Designing a minibinder against a bacterial putative deacylase

An arginine stands out on one helix of our target, a putative deacylase from bacteria, offering both a charged tip and a long stem to pack against. Nearby lie hydrophobic side chains and a strand available for backbone pairing. Our binder has 86 residues.

The target sequence: MPRKPFTICGETIAPGSRATLSLPLPSQSSYTPLAMPIHVIHGRRDGPVVFISAAIHGDEINGIEIIRRVRHSKTLERLKGTLICVPIVNVYGFFNHTRYLPDGRDLNRSFPGSKNGSLASRVARIFAEEVVDRSTHGIDLHTGSNHRAN

The starting binder: DLEELEELLDTVSVNLFIKEDGKWTRYTYTPEELKKEREEAKAEGEKGVSLTLKTKETGLTLTLVIDDDDDDGNADVIRVDNDDDN

Here is the predicted structure of the unmutated complex.
Amino acid sequence: MPRKPFTICGETIAPGSRATLSLPLPSQSSYTPLAMPIHVIHGRRDGPVVFISAAIHGDEINGIEIIRRVRHSKTLERLKGTLICVPIVNVYGFFNHTRYLPDGRDLNRSFPGSKNGSLASRVARIFAEEVVDRSTHGIDLHTGSNHRAN
Amino acid sequence: DLEELEELLDTVSVNLFIKEDGKWTRYTYTPEELKKEREEAKAEGEKGVSLTLKTKETGLTLTLVIDDDDDDGNADVIRVDNDDDN
């Protein structure tokens, strides 16, 4: 029996395929809207649906490189399950080099979010509905300001 | 370069989210805890770099293979094991 395709962000991804997707984000003002980049690897074999995310605080960038290495790993040819890579959750903070969203809120504390409310709450809701709700497991990477683990 | 990847991992902490019976549970890991698990894996003969997340409350182990230096073909990229699963 062929494995079923995986649907996310309005796109359908065949088993053994991968896709790069853009999840639209709300505009804070009249500026050009931003989107959250998402990379999906949908394996040929059944297994868990795992998201891996970074930069929920926009100034925490080491997780982005870790996710890049994960999604380019040759071992993904044998993936059992589905991997959803979200290297930059707080796109607004990333471009502004700040922990917070433009409304001054911490995205990390805004989950599960709501469709109505602050920008942070709406972004958290979008991520929860499109990524978290489709997943069985999640891995979220943070960089501390403390360097003791170095 | 595996050394560079390990240096990156030394800087991150991890939140692990697991969905069981319709409910999400969060587990938090410090960089030091994660490094300890990587060192134990090396002592047991693993060659690549992986992220190993063990839950105290449920006995689950999630392993994400980030780089497989040997490419031996036997390692799953994502592996979820339960301690009482035989």

That arginine, target R69, meets the binder's first helix, while the binder's first strand pairs with target residues T136 to H142. All structures and effects on binding here are computational predictions, not measurements. Each mutant is made from the best design so far, the template, and residues belong to the binder unless marked as the target's.

F17Y, I18V and I78L versus the starting template: predicted stronger. On the first strand, Y17 keeps its backbone pairing with target G138, and V18 still rests against target H137. On the last strand, L78 trades target L83 for P48 while retaining V50 and L79. Leucine may fit that hydrophobic patch better, but no change is isolated. All three are carried forward.

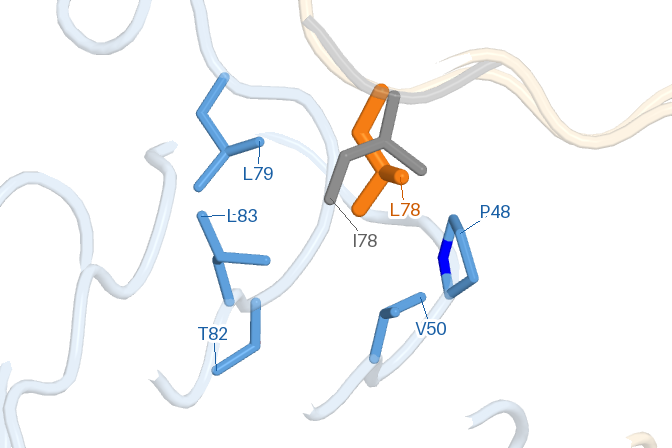
I78L beside target P48, V50 and L79, with the old side chain gray, the new one orange and target residues blue. Dashes in these pictures mark polar contacts in a single prediction; the description keeps to bonds found in a majority of the models.

The E4W, L9Y, I66L mutant should bind far less tightly than the template. In the helix, W4 replaces a salt bridge to target R69 with packing, and Y9 loses leucine's contact with target I66. Binder L66 now reaches that isoleucine, apparently without making up for the disturbed helix.

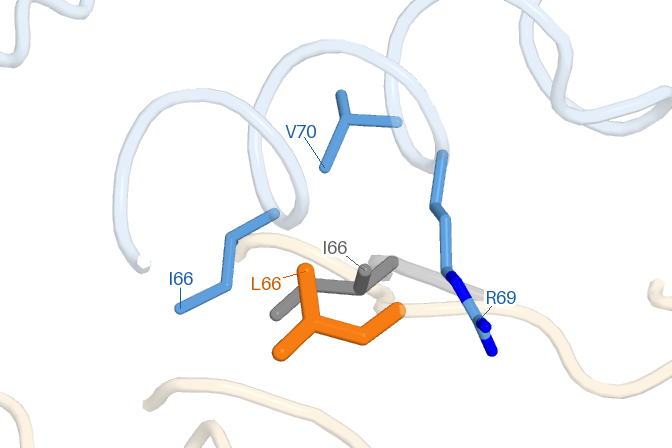
Binder I66L beside target I66, R69 and V70.

If I had to sum up the prediction for E4L, V14R and D76Q, it would be much worse. The salt bridges to target R69 and K80 both give way to simple packing. R14, on the first strand, presses against target I139 and L141, probably poor company for a charge.

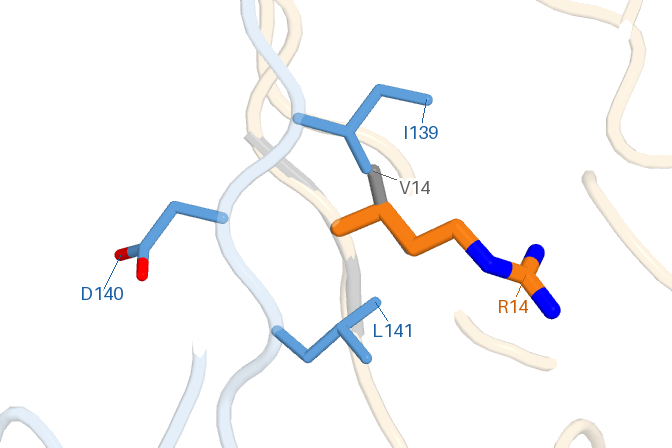
V14R beside target I139, D140 and L141.

In the S13Y, V14Y, V65W mutant, the modelled interaction is greatly weakened. Y13 keeps its backbone bond to target H142 and reaches target G144, Y14 settles against target L141, and W65 gains a backbone hydrogen bond to target T75. These gains do not explain the result, though three bulky rings may strain the binder's strands.

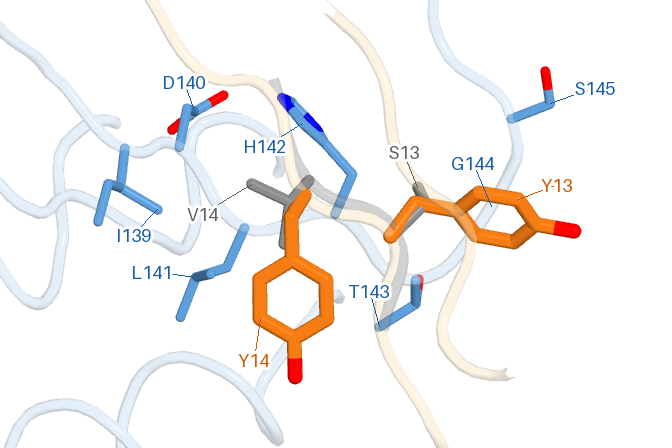
S13Y and V14Y along target I139 to S145.

L8I and Y17H versus the template: predicted equivalent. I8 covers target N62, E65 and I66 as leucine did, and H17 still pairs with target G138, since a backbone bond needs no particular side chain. We keep the template.

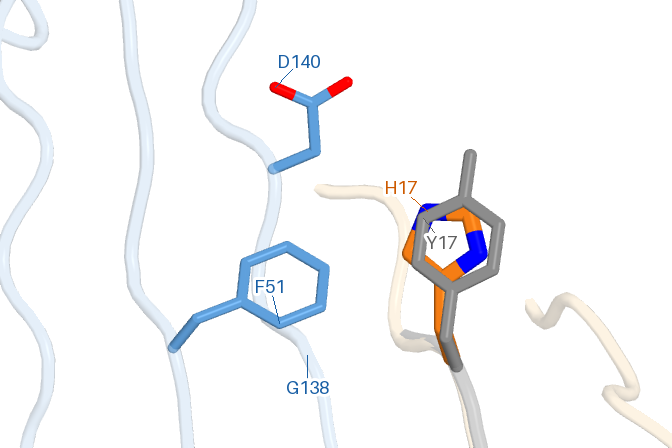
Y17H beside target F51, G138 and D140.

The L9M, I66V mutant should bind about as well as the template, which stays. M9 still touches target I66 and V66 still touches target V70, so both spots remain hydrophobic. Notice that the salt bridge from E4 to target R69 disappears, suggesting that it is dispensable.

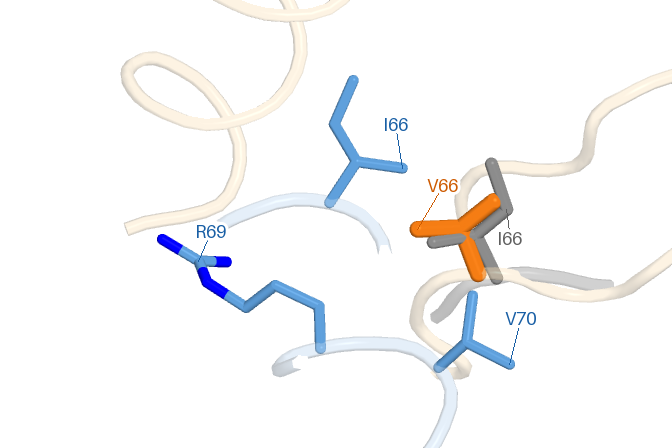
Binder I66V beside target I66, R69 and V70.

Summed up briefly, L5K, Y17F and L51Y are predicted to be far worse. F17 preserves the strand pairing, but K5 only grazes target R69, which also loses its bonds to binder D1 and E4. On the third strand, Y51 gives up leucine's contact with target I139. Repulsion between lysine and arginine and the lost hydrophobic packing are both plausible causes.

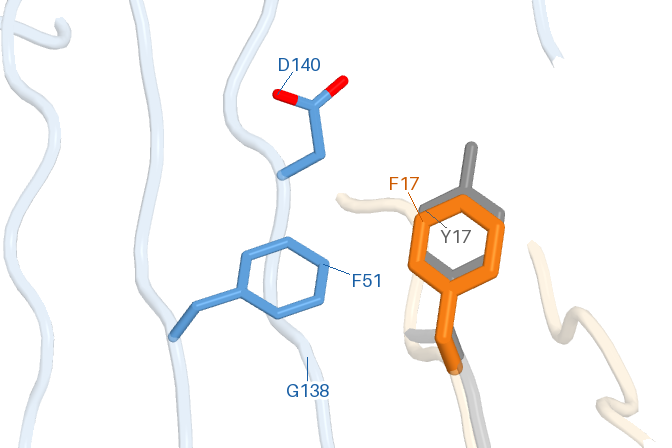
Y17F beside target F51, G138 and D140.

With N15D, V18I and D76L, the interaction is expected to weaken sharply. D15 retains its hydrogen bonds but puts a negative charge near target D140, a likely penalty. In a loop, L76 lets go of target K80 altogether, while I18 stays against target H137.

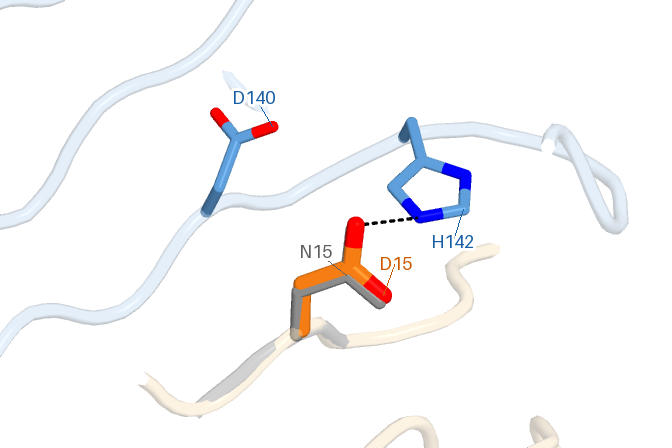
N15D beside target D140 and H142.

L5M and L78H versus the template: much weaker, by prediction. M5 adds contact with target I66, but H78 largely withdraws from target P48, V50 and L79, and nearby V80 loses target P48 and H137. A polar ring probably suits this greasy patch poorly.

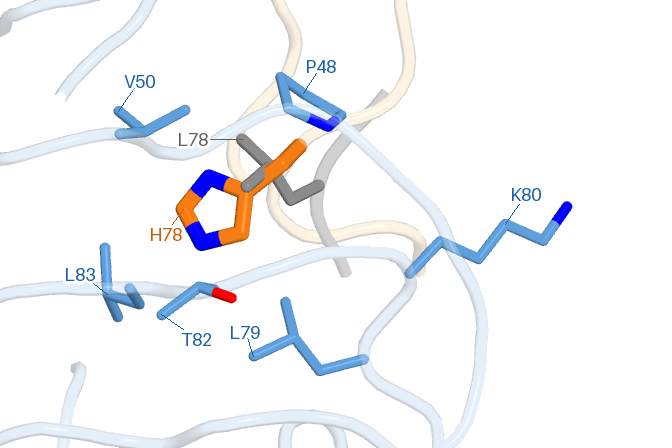
L78H beside target P48, V50, L79 and K80.

The W24M, V77A mutant should bind more tightly than the template. On the second strand, M24 keeps target V132 and S135 but releases T136 and H137. In the loop, A77 gives up target L76 and forms a backbone bond with target R78. K19 gains hydrogen bonds to the backbone of target D133 and S135, and V65 meets target T75, although D76 loses its salt bridge to target K80. Smaller side chains may let the chains settle closer, but we cannot credit either alone. Both enter the template.

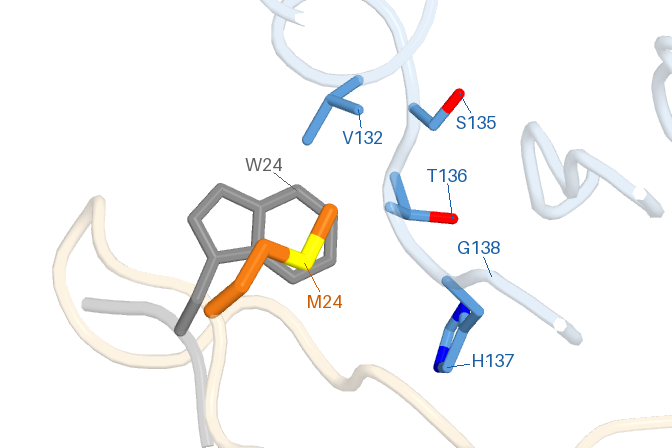
W24M beside target V132, S135, T136 and H137.

My short summary of the prediction for D1W, V18N and N74Y is far worse. Previously, the backbone of D1 bonded to target R69, V18 lay against target H137, and N74 brushed target R78. The mutant cannot be placed reliably on the target, so we have no new contacts to explain why.

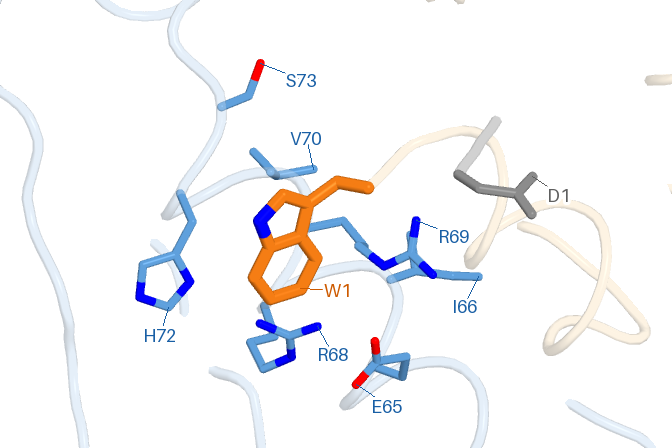
D1W, laid onto the template's pose, near target E65, R69 and H72.

In the K19Q, L62Q, N74S mutant, the computed interaction is much weaker. Q19 loses the bond to target D133, while M24 loses its packing and A77 its backbone bond to target R78. S74 remains marginal. Q62, on the fourth strand, still touches target H137, but its amide may be a poor substitute for a hydrophobic side chain.

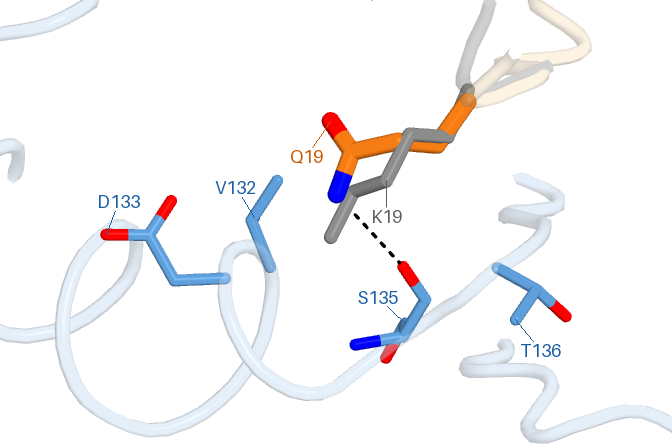
K19Q beside target V132, D133, S135 and T136.

L5Q, L16V and L53A versus the template: predicted far weaker. Q5 still lies against target R69, and position 16 hardly touches the target either way. A53, on the third strand, no longer reaches target I139, so trimming this leucine may leave a cavity.

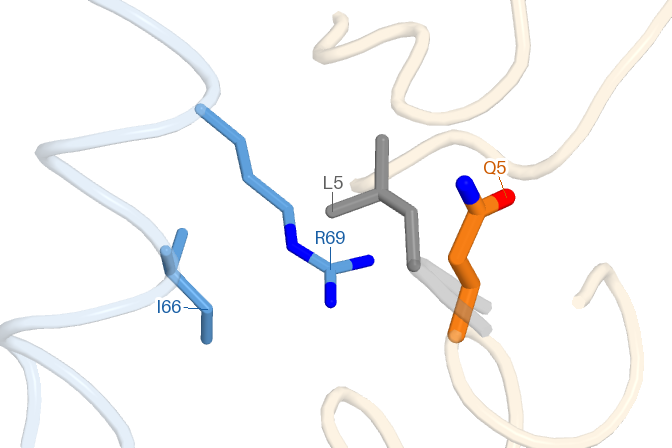
L5Q beside target I66 and R69.

The D1S, K19R mutant should bind about as tightly as the template. S1 keeps the backbone bond to target R69. R19 bonds to the backbone of target V132 and S135, where lysine used D133 and S135, so one long, positive donor seems able to replace another. Neither change is adopted.

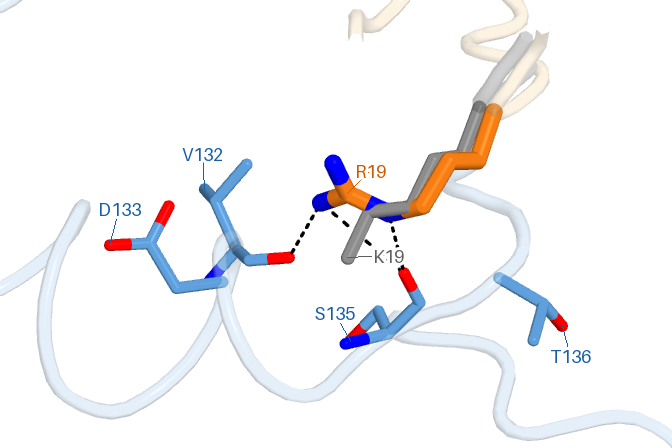
K19R beside target V132, D133, S135 and T136.

In a word, the prediction for V14A, Y17F and K19R is neutral. A14 makes only glancing contact, as valine did, F17 adds packing against target F51, and R19 again bonds to the target backbone. This tolerance of F17 points toward L5K or L51Y in the earlier loss. The template stands.

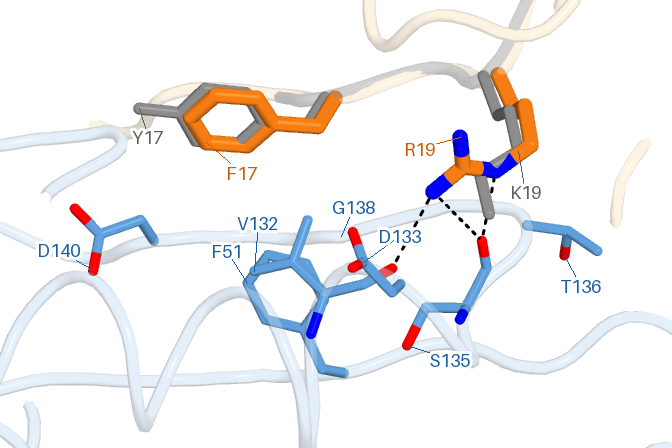
K19R and Y17F near target F51, V132, S135 and G138.

With L5F and L78M, the predicted interaction is weakened. F5 spreads over target I66, R69 and V70, while M78 exchanges target P48 for G81 and V65 loses target T75. The contacts give no clear cause, but touching more residues evidently need not mean a better fit.

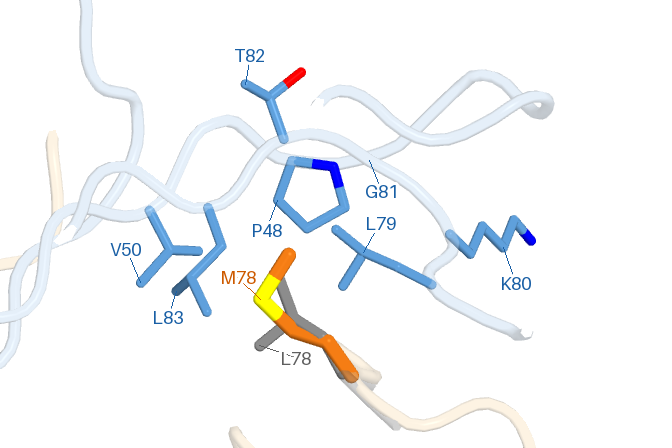
L78M beside target P48, V50, L79 and G81.

The best design overall carries F17Y, I18V, W24M, V77A and I78L. Its interface is modelled with confidence, and it is predicted to bind far better than the start.

Its sequence: DLEELEELLDTVSVNLYVKEDGKMTRYTYTPEELKKEREEAKAEGEKGVSLTLKTKETGLTLTLVIDDDDDDGNADALRVDNDDDN

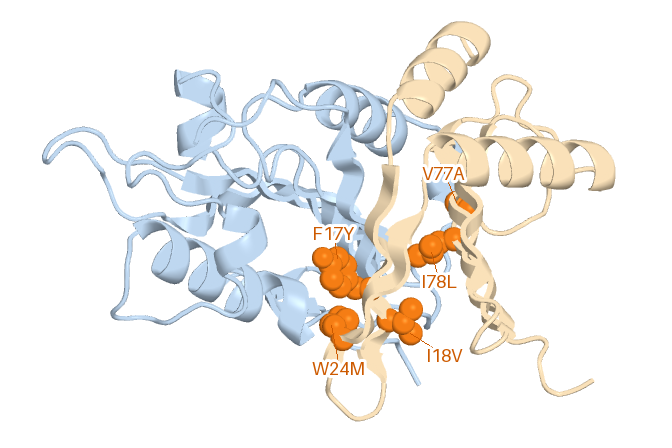
The final complex, with the target pale blue, the binder pale orange and side chains that differ from the start as orange spheres.

What does this target want? The predictions favor a strand whose positions 13, 15, 17 and 19 pair with target H142, D140, G138 and T136. Along it, they favor a small residue at 14, uncharged asparagine at 15, any of several rings at 17, and lysine or arginine at 19. Around it, they favor moderately sized hydrophobic side chains: at 5, 8 and 9 against the target helix bearing R69, with leucines at 51 and 53 over target I139, at 62 against target H137, and at 78 among target P48, V50 and L79. Methionine at 24 and alanine at 77 are favored together.

Because the changes came in groups, the warnings are inferences. The predictions argue against like charges near target R69 or D140, polar or undersized replacements for the packing leucines, and bulky rings crowded into the helix or positions 13 and 14.